Substitutions in a minibinder directed at a macro domain-containing protein

This site on a macro domain-containing protein posed a mixed chemical problem: a glycine-rich loop offered mostly backbone, while hydrophobic and charged side chains lay close by. A binder had to accommodate all three kinds of surface. The structures and binding effects described here were computed, and however reasonable they seem, none was measured.

Target sequence: MYVYKKAKLNIIQGDITKMEVDAVVNAANNTLLGGGGVDGAIHRAGGPTILEQCKKIGGCPTGEARITTAGNMPSKYVIHTVGPVYKDGRKGETKLLYNAYYNSMKLAKEYNLKTIAFPAISTGVYNYPKLEAGQIATKAVMDFIDKEDYIEEVNFVLFSEDNYLLYKKILDEKLNELE

Starting binder, 94 residues: MSKEEILESLIKKFAENPSKEIAKEVYDFALENEIEHIVQIDDIIEKYFPDFEAQEKFVDALVEYADEKYDDPEKKILAYGLKELVEYFKVFSQ

Computed backbone of the complex, before any changes:
Amino acid sequence: MYVYKKAKLNIIQGDITKMEVDAVVNAANNTLLGGGGVDGAIHRAGGPTILEQCKKIGGCPTGEARITTAGNMPSKYVIHTVGPVYKDGRKGETKLLYNAYYNSMKLAKEYNLKTIAFPAISTGVYNYPKLEAGQIATKAVMDFIDKEDYIEEVNFVLFSEDNYLLYKKILDEKLNELE
Amino acid sequence: MSKEEILESLIKKFAENPSKEIAKEVYDFALENEIEHIVQIDDIIEKYFPDFEAQEKFVDALVEYADEKYDDPEKKILAYGLKELVEYFKVFSQ
């Protein structure tokens, strides 16, 4: 739908576990041992090999990312990243959420992966305000594309219609301002 | 019996006879025994709850109990995480 430099940016309301991309990003917790929402769906769809790899990794600090194969999902890899639990926005949450997206993009490049799909990190039980989270997500992705001419396609795959409409609004405004 | 086998038996009990009292038993047992890995509970949900109405009844009972019992958001993550997971699968089954 959108183009930023040489990259396609898509906004999709759908099931991230069905995405045919090089990497699907998982909204993980610090243990990497599974959770609710998208995390649970990824583990169910990918099967037990994802959890087996996560156990060997042994966890992930907030803002960082780790990689596993995708098991039975059509993607090649899962990039597990940990977004912050939102408190009041004054505990470094903006930087941590930014890093979750940016470090996921960086890890995809390190593995020579060109297409990536993101869920809406931290906007479920971690309670990040959806508009602020979407602004941070799109900024981090666009900043990476500005610096690194590598990723060909970024998909924001959103569970809910309200997040889908928010991401459309955010990208319309950001890309119209660039015109 | 292992912690996981006991939890499974409590969840099966809910599936057979849904009640607030059994939801309390399930949730308190899971928290007290640090059974925080939703992957294990999801396998049990798939095994004993044949449709989304039954799954929603279970996770809604857990959320109701967690909200009544606990003020600490971290003690509610299991309940809300399971609710989000059931909602995810329901949305994409249509």

Each trial modified the best design so far, called the current lead. Residues of the target are labelled as such; all others belong to the binder.

Trial 1. Gly81His/Phe92Lys altered helix 6, where Gly81 formed a backbone-to-backbone hydrogen bond with target Gly37 and Phe92 rested against target Gly14, Asp15 and Phe159. The variant scored far below the starting design. It could not be placed reliably on the target. Crowding at the glycine loop and loss of aromatic packing were both plausible causes.

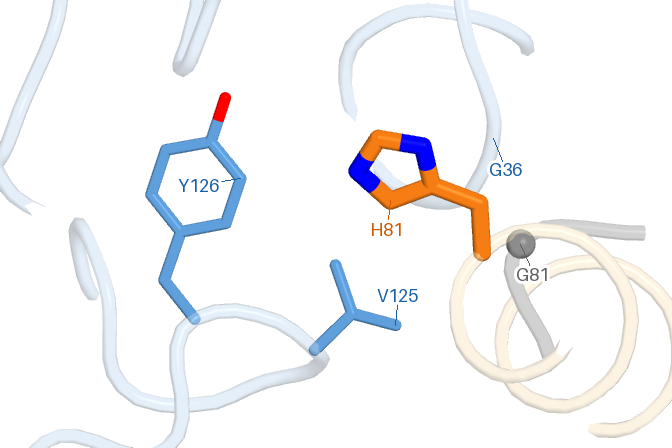
Gly81His near target Gly36, Val125 and Tyr126, with the old residue gray, the new one orange and the target's residues blue. Here and below, any dashes link polar atoms that lie close in one sampled model; only those that persist from model to model count as bonds in the text.

Trial 2. Asp42Ser/Gly81Glu/Glu84Leu/Phe89Ala changed Gly81 together with its neighbours at the interface. Asp42 had formed a salt bridge with target Arg44, Glu84 had met target Gly124 and Val125, and Phe89 had covered target Ala41 and Arg44. The set was expected to hurt greatly, and no dependable complex emerged. A glutamate pressed against the target's loop backbone may have been costly, although its effect was not isolated.

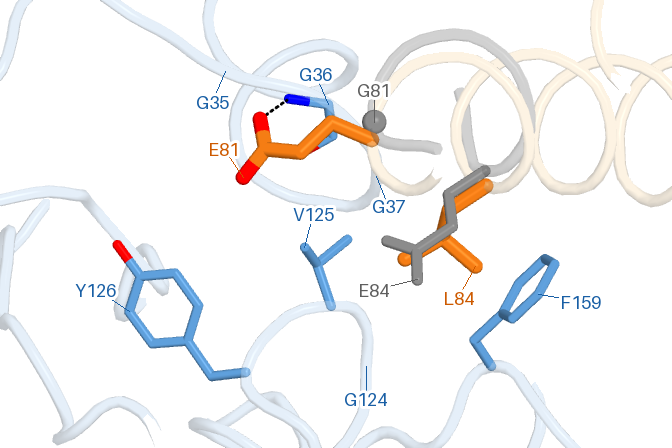
Gly81Glu/Glu84Leu beside target Gly35 to Gly37 and Gly124 to Tyr126.

Trial 3. Ile38Phe/Gln40Leu modified helix 3, where Ile38 lay against target Gly35 and Gly36 and Gln40 had no persistent partner. This pair scored above the starting design and became the current lead. Phe38 kept the earlier contacts and also reached target Gly34, while Leu40 remained unengaged. A flat ring may have covered the exposed backbone better than a branched chain, though an indirect contribution from leucine could not be excluded.

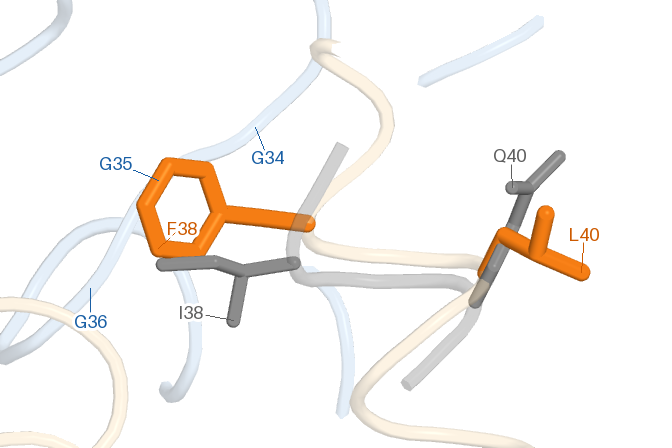
Ile38Phe/Gln40Leu with target Gly34, Gly35 and Gly36.

Trial 4. Phe38Trp/Glu46Pro/Leu85Lys/Glu87Gly enlarged that ring and replaced Glu46, which paired with target Arg44, Leu85, which sat against target Gly36, Gly40 and Ala41, and Glu87, which grazed target Phe159. The result scored far below the current lead, with no trustworthy binding geometry. Proline and glycine could have destabilized their helices, and lysine would have brought charge into a snug, uncharged patch.

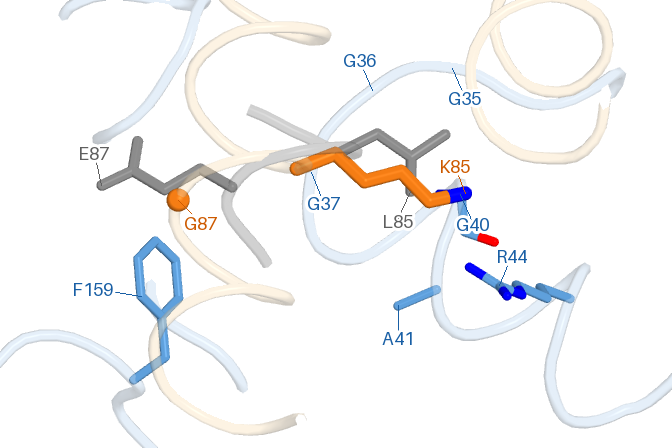
Leu85Lys/Glu87Gly with target Gly36, Gly40, Ala41 and Phe159.

Trial 5. Val39Phe/Glu84Thr/Phe89Glu/Phe92Asn spanned the site. Val39 had touched target His43 and Leu51, Glu84 target Val125, Phe89 target Ala41 and Arg44, and Phe92 the patch around target Phe159. Together these substitutions were expected to hurt severely. The binder's position was left uncertain, but exchanging both rings for polar groups probably removed useful hydrophobic surface.

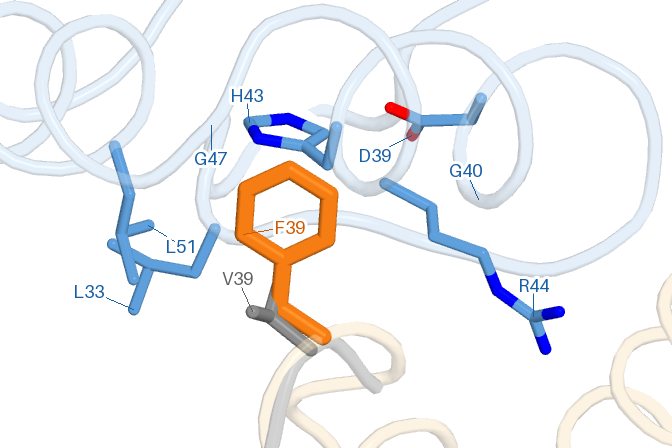
Val39Phe, overlaid on the earlier pose, near target His43, Arg44 and Leu51.

Trial 6. In Glu36Arg/Leu82Val/Glu84Pro/Tyr88Ala, the first two positions had lacked lasting target contacts, and Glu84 had hydrogen-bonded to the backbone of target Val125. Tyr88 had nestled among target Asp15, Val38, Ala41 and Phe159, with hydrogen bonds to target Asp15 and the backbone of target Ile16. The variant scored far below the current lead and gave no reliable complex. Alanine could supply neither the ring nor the hydroxyl of tyrosine, and proline may also have distorted helix 6.

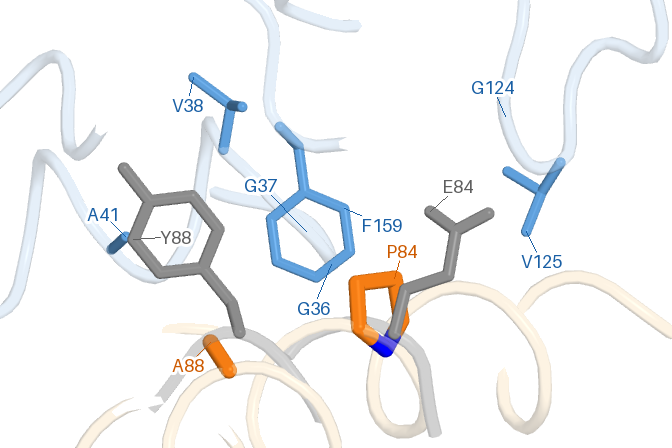
Tyr88Ala/Glu84Pro, overlaid on the earlier pose, with target Val38, Ala41, Val125 and Phe159.

Trial 7. Asp42Ser/Glu84Ala/Phe89Leu/Phe92Tyr replaced Asp42 and Phe89 beside target Arg44, Glu84 beside target Val125, and Phe92 beside target Gly14, Asp15 and Phe159. The combination was expected to help and was carried forward. Ser42 hydrogen-bonded to target Arg44, Leu89 leaned on the same arginine, and Ala84 only brushed target Gly37 and Val125. Tyr92 preserved the ring's packing and added a hydrogen bond to the backbone of target Gly14. The contacts of the two acids thus appeared dispensable in this setting, although no single substitution could be credited.

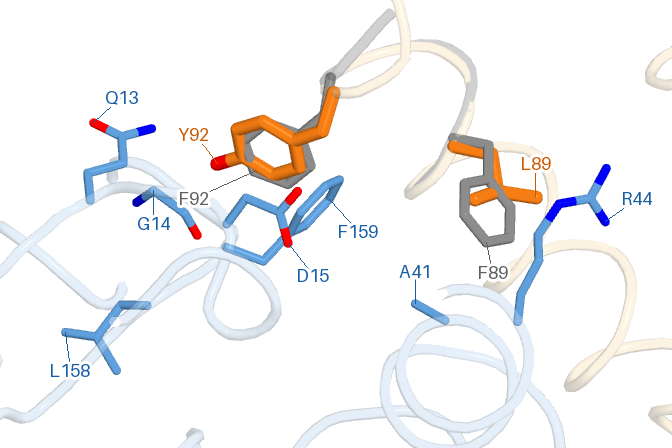
Phe92Tyr/Phe89Leu with target Gly14, Asp15, Ala41, Arg44 and Phe159.

Trial 8. Glu46Asp/Leu78Phe/Leu82Phe/Tyr92Phe shortened the acid paired with target Arg44 and removed the hydroxyl near target Gly14. Leu78 had no regular target contact, and Leu82 skimmed target Gly36. The variant scored above the current lead and replaced it. Asp46 retained the salt bridge and Phe92 the packing, while Phe78 and Phe82 gained no contacts. Elsewhere, Glu36 reached target Thr31, Asp72 paired with target Lys87 and Glu74 met target Val85, as Phe38 left target Gly36. The benefit may have come from a small change in how the binder sat.

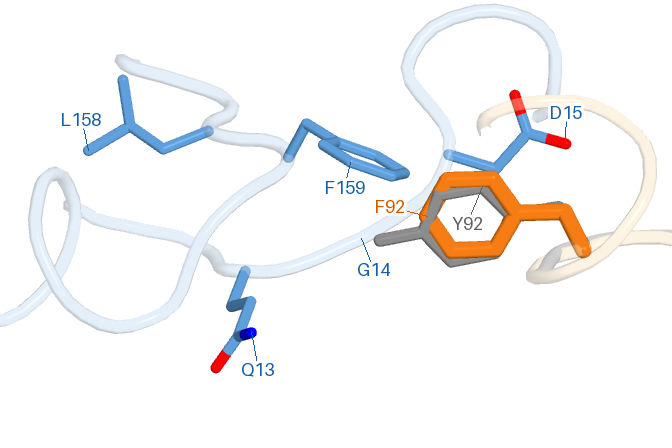
Tyr92Phe beside target Gly14, Asp15 and Phe159.

Trial 9. Ile41Asn changed a loop residue that had no sustained contact with the target. On its own, it was expected to help, and this design became the current lead. Asn41 only grazed target Leu51, but His37, Leu40 and Ser42 now lay against target Leu33, Gly35 and Arg44, respectively. Glu36 and Phe38 lost their packing with the target. Asparagine tolerates backbone conformations that isoleucine disfavors, so it may have let the loop reposition its neighbours.

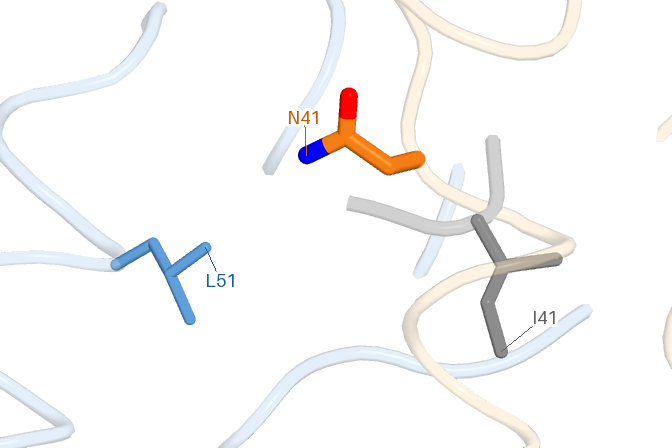
Ile41Asn near target Leu51, with the old binder overlaid on the new pose.

Trial 10. Asp72Gly/Gly81His replaced a loop aspartate now in marginal contact with target Lys87 and the glycine bonded to target Gly37. The pair scored far below the current lead. His81 pressed against target Gly36 and Val125, and Ile77 also reached target Val125, but the backbone hydrogen bond disappeared and Glu74 lost its packing against target Val85 and Lys87. The histidine probably wedged the backbones apart, although Gly72 could have contributed to the decline.

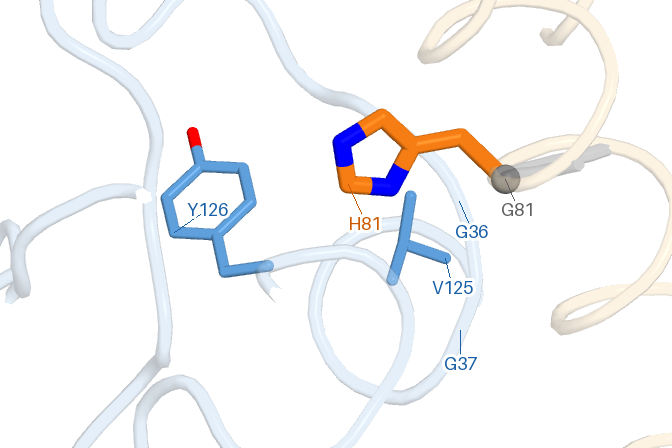
Gly81His with target Gly36, Gly37, Val125 and Tyr126.

Trial 11. Asp72Lys/Glu87Thr/Leu89Met/Phe92Gln altered the light contacts of Asp72 and Glu87 with target Lys87 and Phe159, along with the firmer packing of Leu89 against target Arg44 and Phe92 against target Phe159. These changes were expected to hurt substantially, and the bound arrangement was unresolved. Loss of the ring at position 92, or repulsion between Lys72 and target Lys87, could have been responsible.

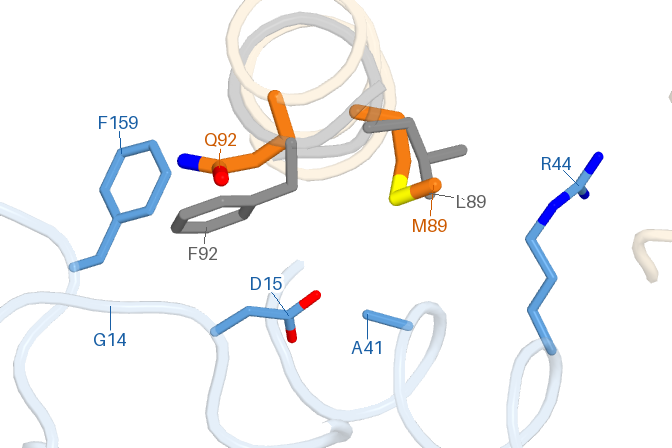
Phe92Gln/Leu89Met, overlaid on the earlier pose, with target Gly14, Asp15, Arg44 and Phe159.

Trial 12. Before His37Asp/Ser42Glu/Ala61Val/Ala84Glu, His37 had contacted target Leu33, Ser42 target Arg44, and Ala84, faintly, target Gly37; Ala61 had no steady partner. The variant scored far below the current lead. Yet Asp37 still touched target Leu33, Glu42 formed a salt bridge with target Arg44, and Glu84 recovered its packing and its hydrogen bond to the backbone of target Val125. The contacts did not explain the result. The cost of stripping water from the added carboxylates was one possibility.

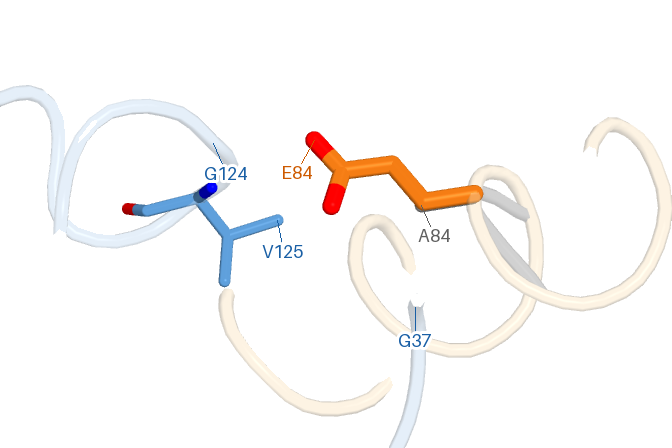
Ala84Glu with target Gly37, Gly124 and Val125.

Trial 13. His37Asp/Asn41Leu/Val91Lys/Phe92Leu affected His37 at target Leu33, Asn41 near target Leu51, and Val91 and Phe92, which both adjoined target Phe159. The set was expected to hurt greatly and yielded no credible placement. It may have disrupted the hydrophobic cluster around target Phe159, reversed the loop adjustment that came with Asn41, or both.

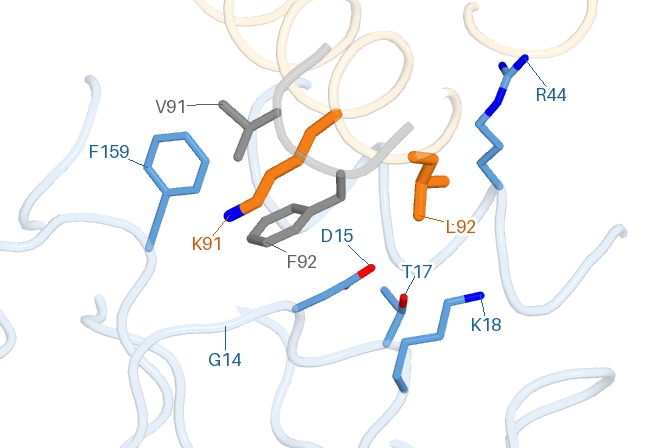
Phe92Leu/Val91Lys, overlaid on the earlier pose, with target Gly14, Asp15, Lys18 and Phe159.

Trial 14. Leu40Ser/Phe92Arg exchanged the leucine against target Gly35 and the ring against target Gly14, Asp15 and Phe159. This design scored below the current lead. Ser40 hydrogen-bonded to the backbone of target Gly35, and Val39 and Ile45 gained contacts nearby. Arg92 formed a salt bridge with target Asp15 and a hydrogen bond with target Thr17, but did not cover target Gly14 or Phe159. The new polar interactions apparently failed to repay the lost hydrophobic packing.

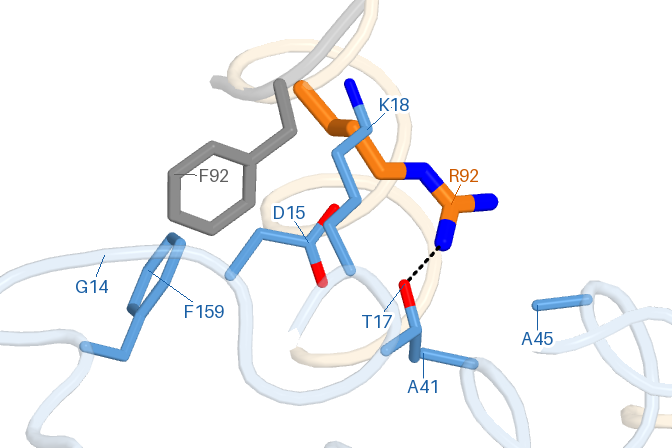
Phe92Arg with target Asp15, Thr17, Lys18 and Phe159.

Trial 15. Asn41Ser/Tyr80Arg/Leu85Val/Tyr88Pro changed the loop asparagine near target Leu51 and much of the face of helix 6: Tyr80 at target Val125, Leu85 at target Gly36, Gly40 and Ala41, and Tyr88 at target Asp15 and Val38. The outcome was a score far below the current lead, without a well-defined complex. Proline would have removed the hydrogen bonds of Tyr88 and strained the helix, though the other substitutions may have added to the damage.

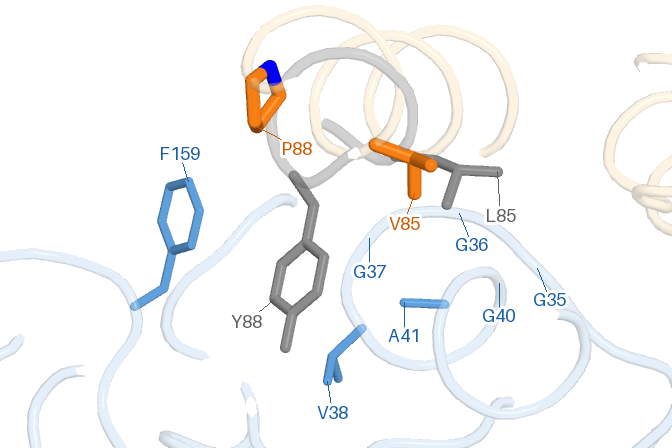
Tyr88Pro/Leu85Val, overlaid on the earlier pose, with target Gly36, Val38, Gly40, Ala41 and Phe159.

Trial 16. Gly81Val added a branched side chain where the binder's backbone hydrogen-bonded to that of target Gly37. This substitution alone was expected to hurt severely. The binder could no longer be positioned with confidence. In keeping with the histidine and glutamate variants, the likely reason was that such a close approach left little room for a side chain.

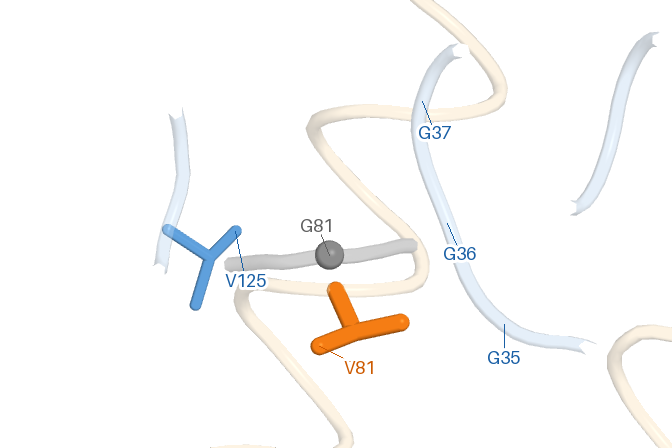
Gly81Val beside target Gly35, Gly36, Gly37 and Val125.

Trial 17. Glu74Ala/Leu85His/Tyr88Ser/Leu89Phe replaced Glu74, which touched target Val85 and formed a salt bridge with target Lys87, as well as Leu85 and Tyr88 around target Ala41 and Leu89 at target Arg44. The variant scored far below the current lead, and its orientation on the target was uncertain. Because earlier leads had tolerated Phe89, suspicion fell on the lost salt bridge, the polar ring at position 85 and a serine too short to stand in for tyrosine.

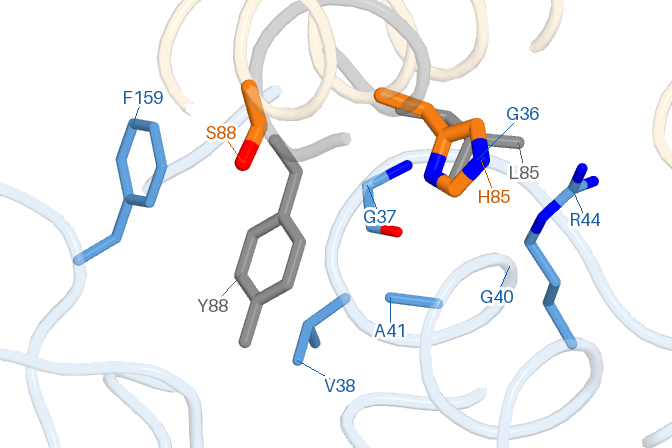
Tyr88Ser/Leu85His, overlaid on the earlier pose, with target Gly36, Val38, Ala41 and Phe159.

Trial 18. Ala84Phe/Glu87Gln/Leu89Arg/Phe92Leu modified Ala84 and Glu87, which lightly met target Gly37 and Phe159, respectively, and the packing residues Leu89 at target Arg44 and Phe92 at target Phe159. The combination was expected to hurt greatly. No convincing complex was obtained. Bulk near the glycine loop, like charges at target Arg44 and loss of the ring at position 92 were all possible causes.

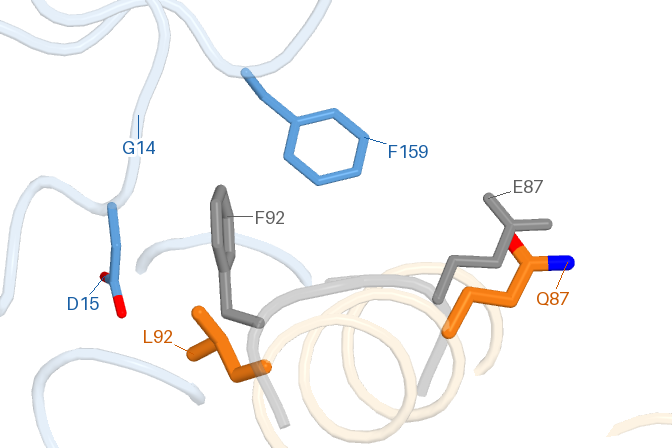
Phe92Leu/Glu87Gln, overlaid on the earlier pose, with target Gly14, Asp15 and Phe159.

The best design overall came from trial 9. It carried Ile38Phe/Gln40Leu/Ile41Asn/Asp42Ser/Glu46Asp/Leu78Phe/Leu82Phe/Glu84Ala/Phe89Leu, scored far above the starting design and had a confidently predicted interface.

Final binder: MSKEEILESLIKKFAENPSKEIAKEVYDFALENEIEHFVLNSDIIDKYFPDFEAQEKFVDALVEYADEKYDDPEKKIFAYGFKALVEYLKVFSQ

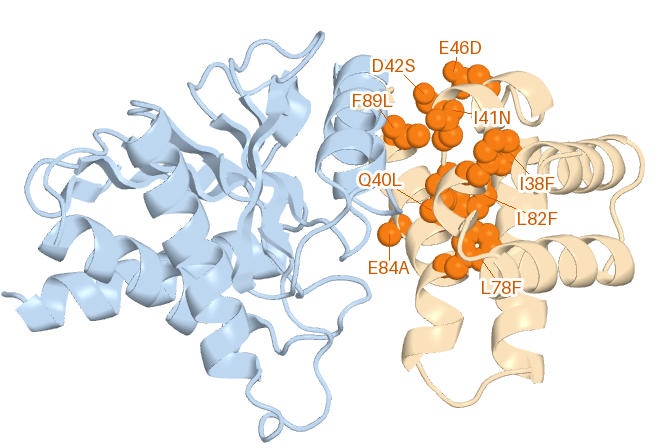
The final complex, with the target pale blue, the binder pale orange and side chains that differ from the start shown as orange spheres.

The predictions favored an interface carried mainly by helix 6. They called for glycine at position 81 against target Gly37, leucine at 85 against target Gly36, Gly40 and Ala41, and tyrosine at 88, combining packing with hydrogen bonds to target Asp15 and Ile16. Val91 and an aromatic ring at 92 covered target Phe159, while Ile77 and Tyr80 met target Tyr126 and Val125. Of these positions, only 81 was tested alone, so the other preferences rested on modelled contacts and combined substitutions.

Around this core, the favored design surrounded target Arg44 with a small polar residue at 42, an acid at 46 and a hydrophobic residue at 89, and paired Glu74 with target Lys87. Asparagine was preferred to isoleucine at loop position 41, and alanine sufficed at 84. The predictions disfavored designs with bulk at 81, proline in the contacting helices, polar residues at 85, or non-aromatic residues at 88 or 92. Additional salt bridges and hydrogen bonds did not by themselves ensure better predicted binding.